Student: The target is an AMP-binding enzyme C-terminal domain-containing protein, possibly just one domain of it, and the binder is a 66-residue minibinder.

Target sequence: MDEDGYVYIMDRKKDMIKSGGVAMWPREIEEVILRHPAVKEAAVIGIPDSEWGEGVHAIIVLKDGEMATEQEIINFCKKHMASYKKPKSIEFLKSLPVSAYGKILKRELRERYWLGRERKV

Starting design: SMTPFEIMKLIYEAPGMTPEEFLNASKEEMEEIKAEARRRGYELEVIYDEDGEPDEFILRKRRRNQ

Structure prediction before any mutation:
Amino acid sequence: MDEDGYVYIMDRKKDMIKSGGVAMWPREIEEVILRHPAVKEAAVIGIPDSEWGEGVHAIIVLKDGEMATEQEIINFCKKHMASYKKPKSIEFLKSLPVSAYGKILKRELRERYWLGRERKV
Amino acid sequence: SMTPFEIMKLIYEAPGMTPEEFLNASKEEMEEIKAEARRRGYELEVIYDEDGEPDEFILRKRRRNQ
Repeated sequence: MDEDGYVYIMDRKKDMIKSGGVAMWPREIEEVILRHPAVKEAAVIGIPDSEWGEGVHAIIVLKDGEMATEQEIINFCKKHMASYKKPKSIEFLKSLPVSAYGKILKRELRERYWLGRERKV
Repeated sequence: SMTPFEIMKLIYEAPGMTPEEFLNASKEEMEEIKAEARRRGYELEVIYDEDGEPDEFILRKRRRNQ
């Protein structure tokens, strides 16, 4: 937080995660995950959760030659954020889909989890 | 210091909105939220999509001399 007129690019409304009456900002969670030394890229999305509407799901690209388990990433998040914000599940991919302008295409990442469902934003 | 996410929470909670109400805010309600942001020294910019629905939130810290 600087004092001289800076800009915070937040999340898109459609990417916000709604769980049990709580709205969560994927970028807040991503910024924590990106502090992990093995992580190259991270995208956080909401996926269906039968109890809470949506669950927090993180998709991670590891740096070349680095290794990290799902539990290691979840444990890292536990140390750096409120418990309800931590990912319930982690997926590792070799790359994230991006637009021609470099934006991560979270709709594509969500698509397979929401097959036959309407995601309400 | 507060994160941008904590600042946004303060802004929409000041008029008594829940997170769900914030996400579903009408244009009139969004103008009230923007006014609260301005009172706190911020400018909330909402970029709308082709259907007129909110798409992206940008939080700017206002300069002292503006």

How does the design sit?

Tutor: Its second strand pairs with the target's backbone, with binder K61, L59, F57 and D55 hydrogen bonding along the stretch from target Y6 to K13. Its first helix lays P4, F5 and M8 on a patch that includes target Y8, M10 and W25. Its second helix brings P19, F22 and L23 against target A23, W25 and M16, while binder E20 forms a salt bridge with target K18. All structures and binding effects here are computed, and none is measured.

Student: What does P54->Q do, in a binder loop?

Tutor: Predicted affinity is essentially unchanged. Glutamine lies against target K13 as proline does, and binder D55 picks up some packing on target R12. The proline ring seems dispensable here, and the starting design remains the template on which the next swap is made.

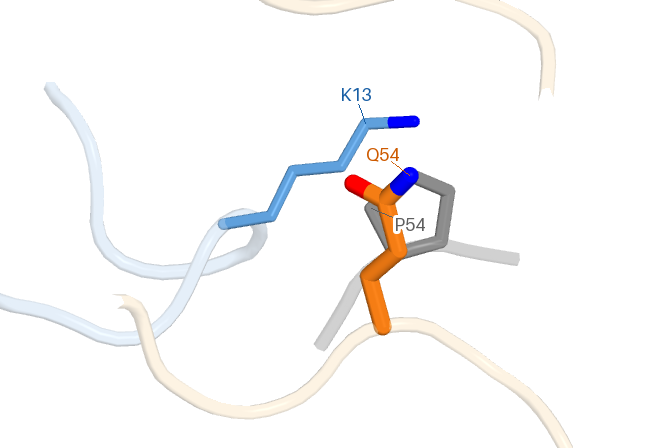
P54->Q beside target K13, with the old side chain in gray, the new one in orange and target residues in blue. The close-ups each come from a single predicted structure, whose polar contacts are dashed; only those that persist from model to model count as bonds in the text.

Student: And F5->H, in the first helix?

Tutor: This mutant is expected to be a much weaker binder. Phenylalanine rests on target M10, W25, R27 and E28, whereas with histidine the binder cannot be placed reliably. A smaller, more polar ring probably covers this greasy patch poorly. The template keeps F5.

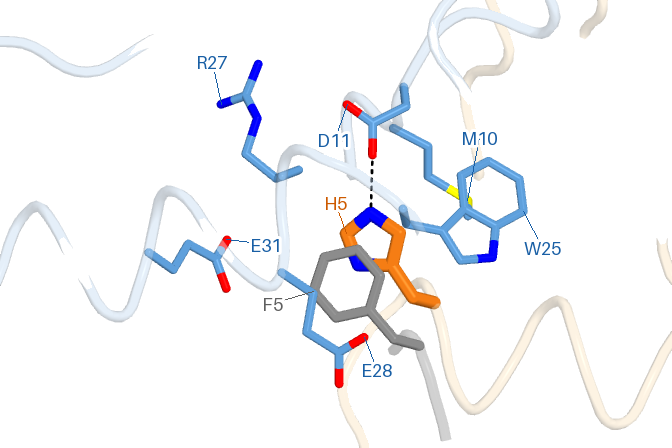
F5->H with target M10, W25, R27 and E28.

Student: What about T3->Y, just before that helix?

Tutor: Predicted affinity falls, so T3 stays. Threonine makes no lasting contact with the target, yet the tyrosine mutant has an uncertain placement. The contacts don't explain this. Threonine often caps the start of a helix, so losing such a cap is one possibility.

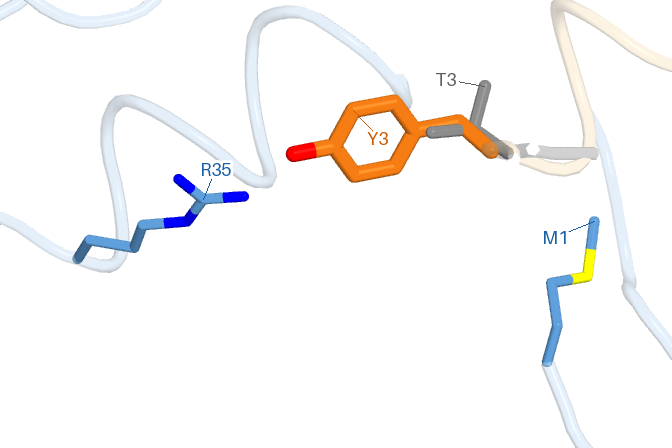
T3->Y laid onto the earlier design's pose, with target M1 and R35.

Student: How does P19->L fare, in the second helix?

Tutor: The modelled interface improves greatly. Proline touches only target A23, while leucine also reaches M16, M24 and W25. Its longer, branched side chain appears to fill a hydrophobic space that proline leaves open. Binder N24 also gains a hydrogen bond to target K13, and binder E53 a salt bridge with the same lysine. This mutant becomes the template.

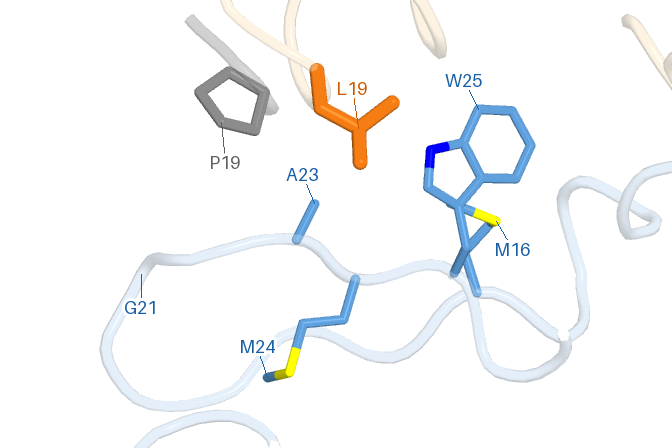
P19->L with target M16, A23, M24 and W25.

Student: What happens with F5->Y?

Tutor: Predicted affinity holds about level. Tyrosine keeps the packing on target M10, W25, R27 and E28, and adds packing and a hydrogen bond with target E31. The shared six-membered ring seems to be what matters, and the new bond may only repay the cost of taking the hydroxyl out of water. F5 is retained.

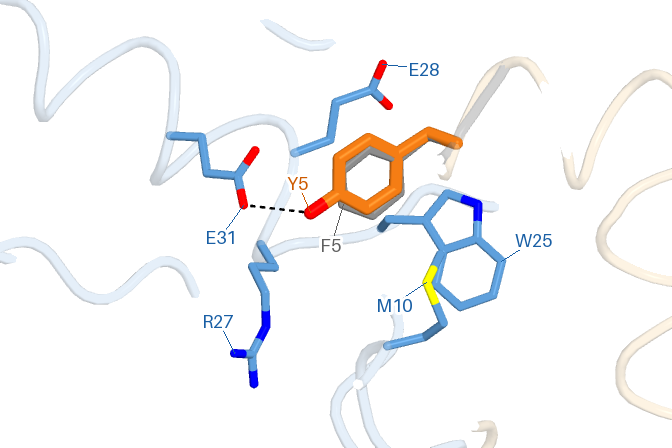
F5->Y with target M10, W25, R27, E28 and E31.

Student: And L19->A?

Tutor: Predicted affinity drops sharply. Alanine only grazes target A23, giving up leucine's contacts with M16, M24 and W25, and binder E20 stops packing against target K18. Alanine suits a helix well, so this suggests that leucine's advantage over proline comes from its nonpolar reach. The template keeps L19.

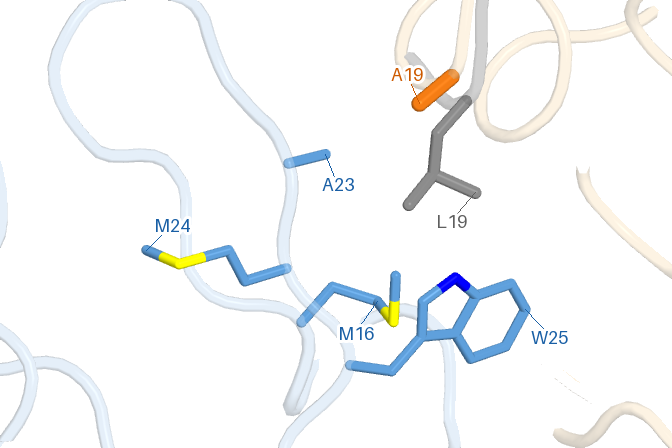
L19->A with target M16, A23, M24 and W25.

Student: What does I33->V do, in the third helix?

Tutor: The modelled interface is about as good as before. Neither side chain holds a contact with the target, and trimming one carbon seems tolerated, although binder M8 loses touch with target W25. The swap is not carried forward.

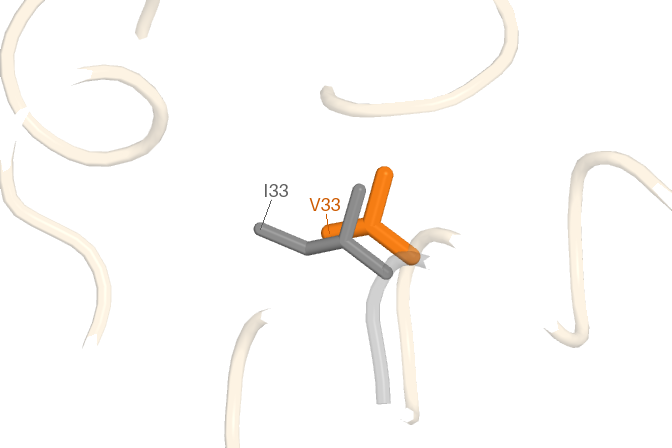
I33->V, with no target residue close enough to be drawn.

Student: How about F57->H, on the pairing strand?

Tutor: The modelled interface deteriorates badly. Phenylalanine packs on target M10, K13 and W25, with backbone hydrogen bonds to M10 and D11. Histidine keeps only the contacts with M10. Binder M8 also leaves target W25, though binder L23 gains packing on target K13. A large nonpolar ring probably both fills this space and steadies the strand, so F57 stays.

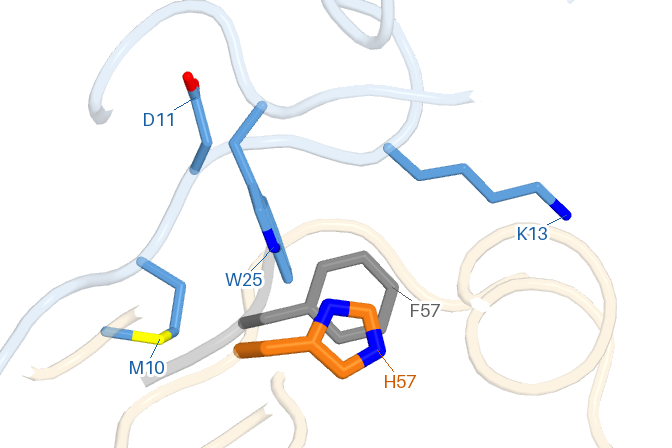
F57->H with target M10, D11, K13 and W25.

Student: What comes of P4->E, in the first helix?

Tutor: Predicted affinity rises, and this mutant becomes the template, with L19 still in place. Glutamate packs on target Y8 and M10 just as proline does. It also sits near the like-charged target E31, and binder F57 loses its packing on target W25, so the contacts don't account for the gain. Glutamate is often favorable at the start of a helix, which might contribute.

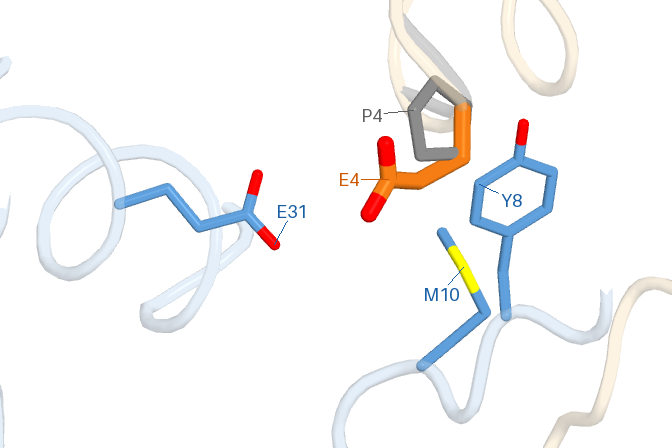
P4->E with target Y8, M10 and E31.

Student: And E4->M?

Tutor: The mutant is expected to be a weaker binder. Methionine removes the like-charge pairing, but it packs only on target Y8 and loses M10. Binder M8 shifts from target W25 to M10, and binder L59 and K61 lose their packing on target Y8 and Y6. Binder F57 regains target W25 and the backbone bond to D11, apparently without making up the difference. E4 remains.

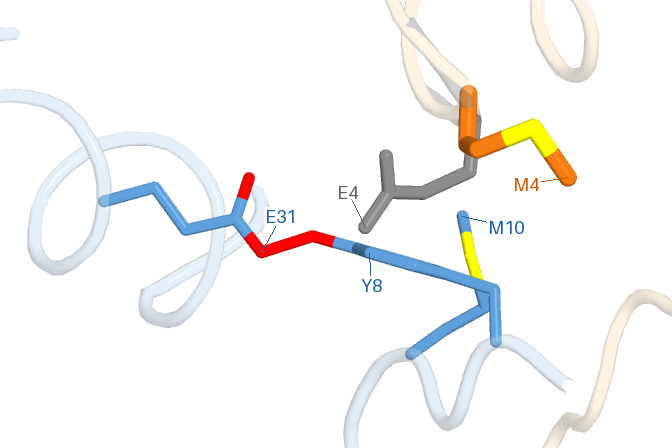
E4->M with target Y8, M10 and E31.

Student: What does P54->I give?

Tutor: There is no real change in predicted affinity. Isoleucine packs on target K13, which proline only brushes in this template, and binder F57 regains target W25, but binder E53 loses its salt bridge with K13. Proline, glutamine and isoleucine all seem acceptable at this loop position, and P54 is kept.

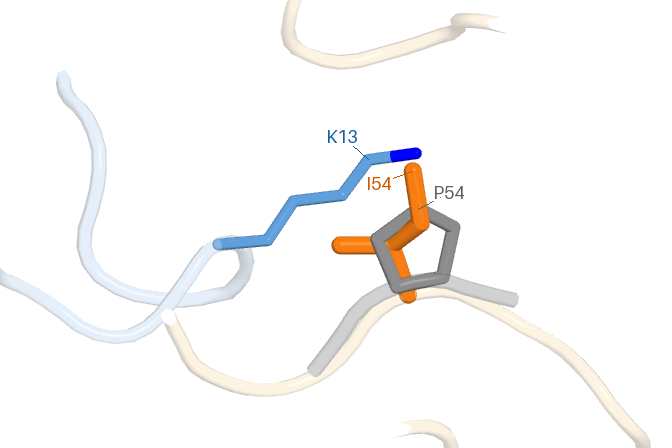
P54->I beside target K13.

Student: What about L59->K, further along the strand?

Tutor: Predicted affinity falls steeply. Leucine packs on target Y8 while its backbone hydrogen bonds to that residue, but with lysine no dependable binding arrangement emerges. Lysine could in principle make the same backbone bond, so the likely trouble is a charge at a position that needs nonpolar packing. The template keeps L59.

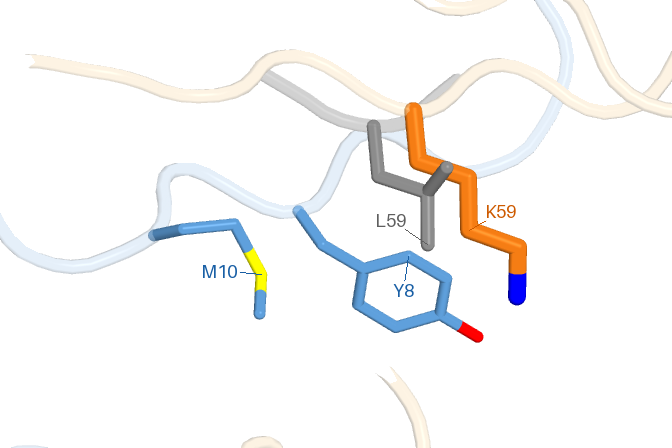
L59->K laid onto the earlier design's pose, with target Y8 and M10.

Student: And E4->I?

Tutor: The modelled interface deteriorates. Like methionine, isoleucine touches target Y8 but not M10. Again binder M8 moves from target W25 to M10, binder L59 loses its packing on target Y8, and binder F57 regains W25. The repeated pattern suggests that these hydrophobic side chains unsettle the neighboring packing, so E4 stays.

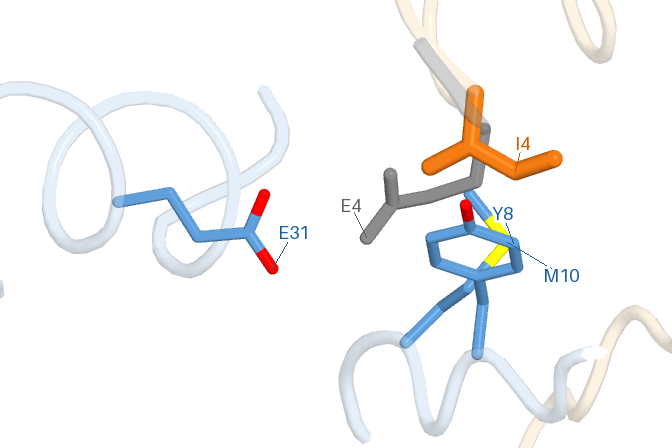
E4->I with target Y8, M10 and E31.

Student: How does F5->N turn out?

Tutor: A far weaker binder is expected. In this template phenylalanine spans target M10, W25, R27, E28 and E31, while asparagine leaves the binder's position unresolved. Taken with histidine and tyrosine, this points to a need for a large, mostly nonpolar ring. F5 is kept.

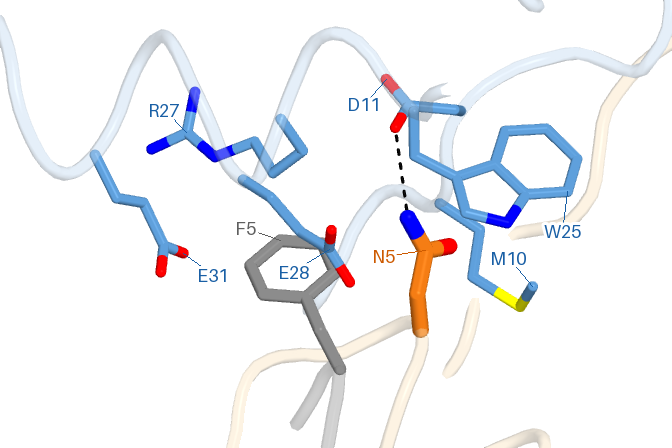
F5->N with target M10, W25, R27, E28 and E31.

Student: What does R63->P do, near the binder's C-terminus?

Tutor: The computed affinity hardly moves. Arginine lies against target E3 and D4, and proline makes no persistent contact. These contacts at the edge of the interface seem to contribute little, and the template is unchanged.

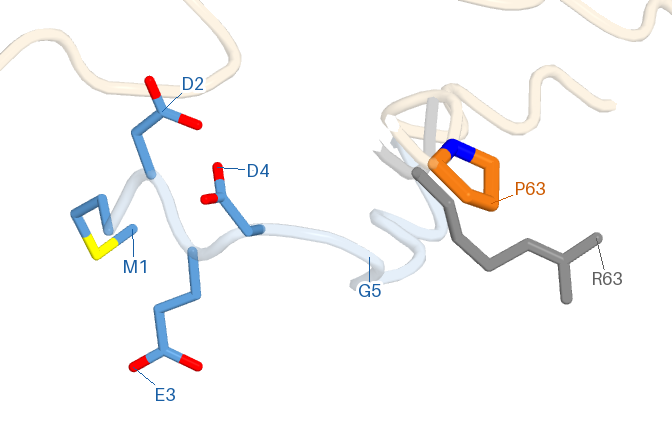
R63->P with target D2, E3 and D4.

Student: And D55->E?

Tutor: Predicted affinity stays much the same. Glutamate preserves the salt bridge with target R12 and the backbone hydrogen bond to target K13, and adds some packing on R12. The flexible arginine can probably meet an acid of either length. D55 is retained.

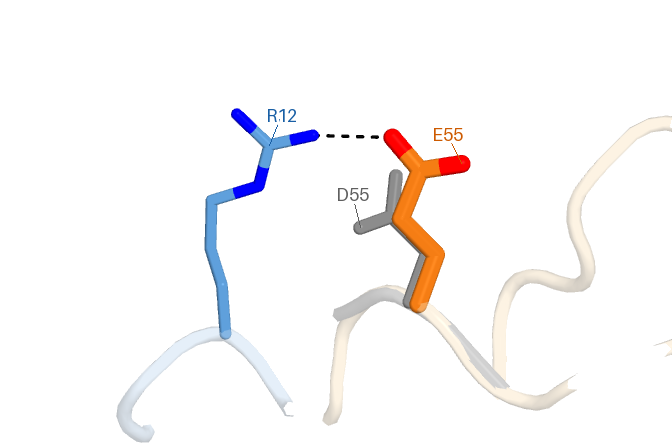
D55->E beside target R12.

Student: Which design comes out best overall?

Tutor: The one carrying P4->E/P19->L. It is expected to be a much stronger binder than the starting design, and its interface is modelled with confidence.

Final design: SMTEFEIMKLIYEAPGMTLEEFLNASKEEMEEIKAEARRRGYELEVIYDEDGEPDEFILRKRRRNQ

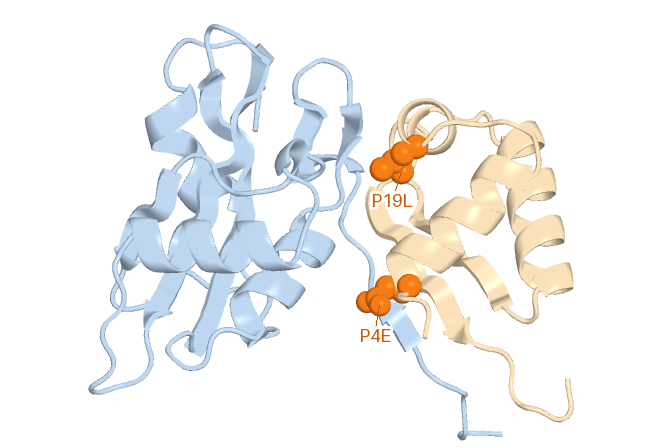
The whole final complex, with the target in pale blue, the binder in pale orange and the side chains changed by P4->E/P19->L as orange spheres.

Student: So what does this target want from a binder?

Tutor: The predictions favor a strand paired with the target's backbone between Y6 and K13, together with nonpolar packing around target M10, M16 and W25. Binder position 5 does best with phenylalanine or tyrosine, and position 19 with a side chain of leucine's reach. On the strand, they favor phenylalanine at 57 against target M10 and K13, and leucine at 59 against target Y8. At binder position 4, glutamate is preferred to proline, methionine and isoleucine, for reasons that remain uncertain.

Binder positions 33, 54 and 63 tolerate the swaps tried, and either acid serves at 55. The predictions argue against histidine or asparagine at 5, histidine at 57, a short side chain at 19, lysine at 59 and tyrosine at 3.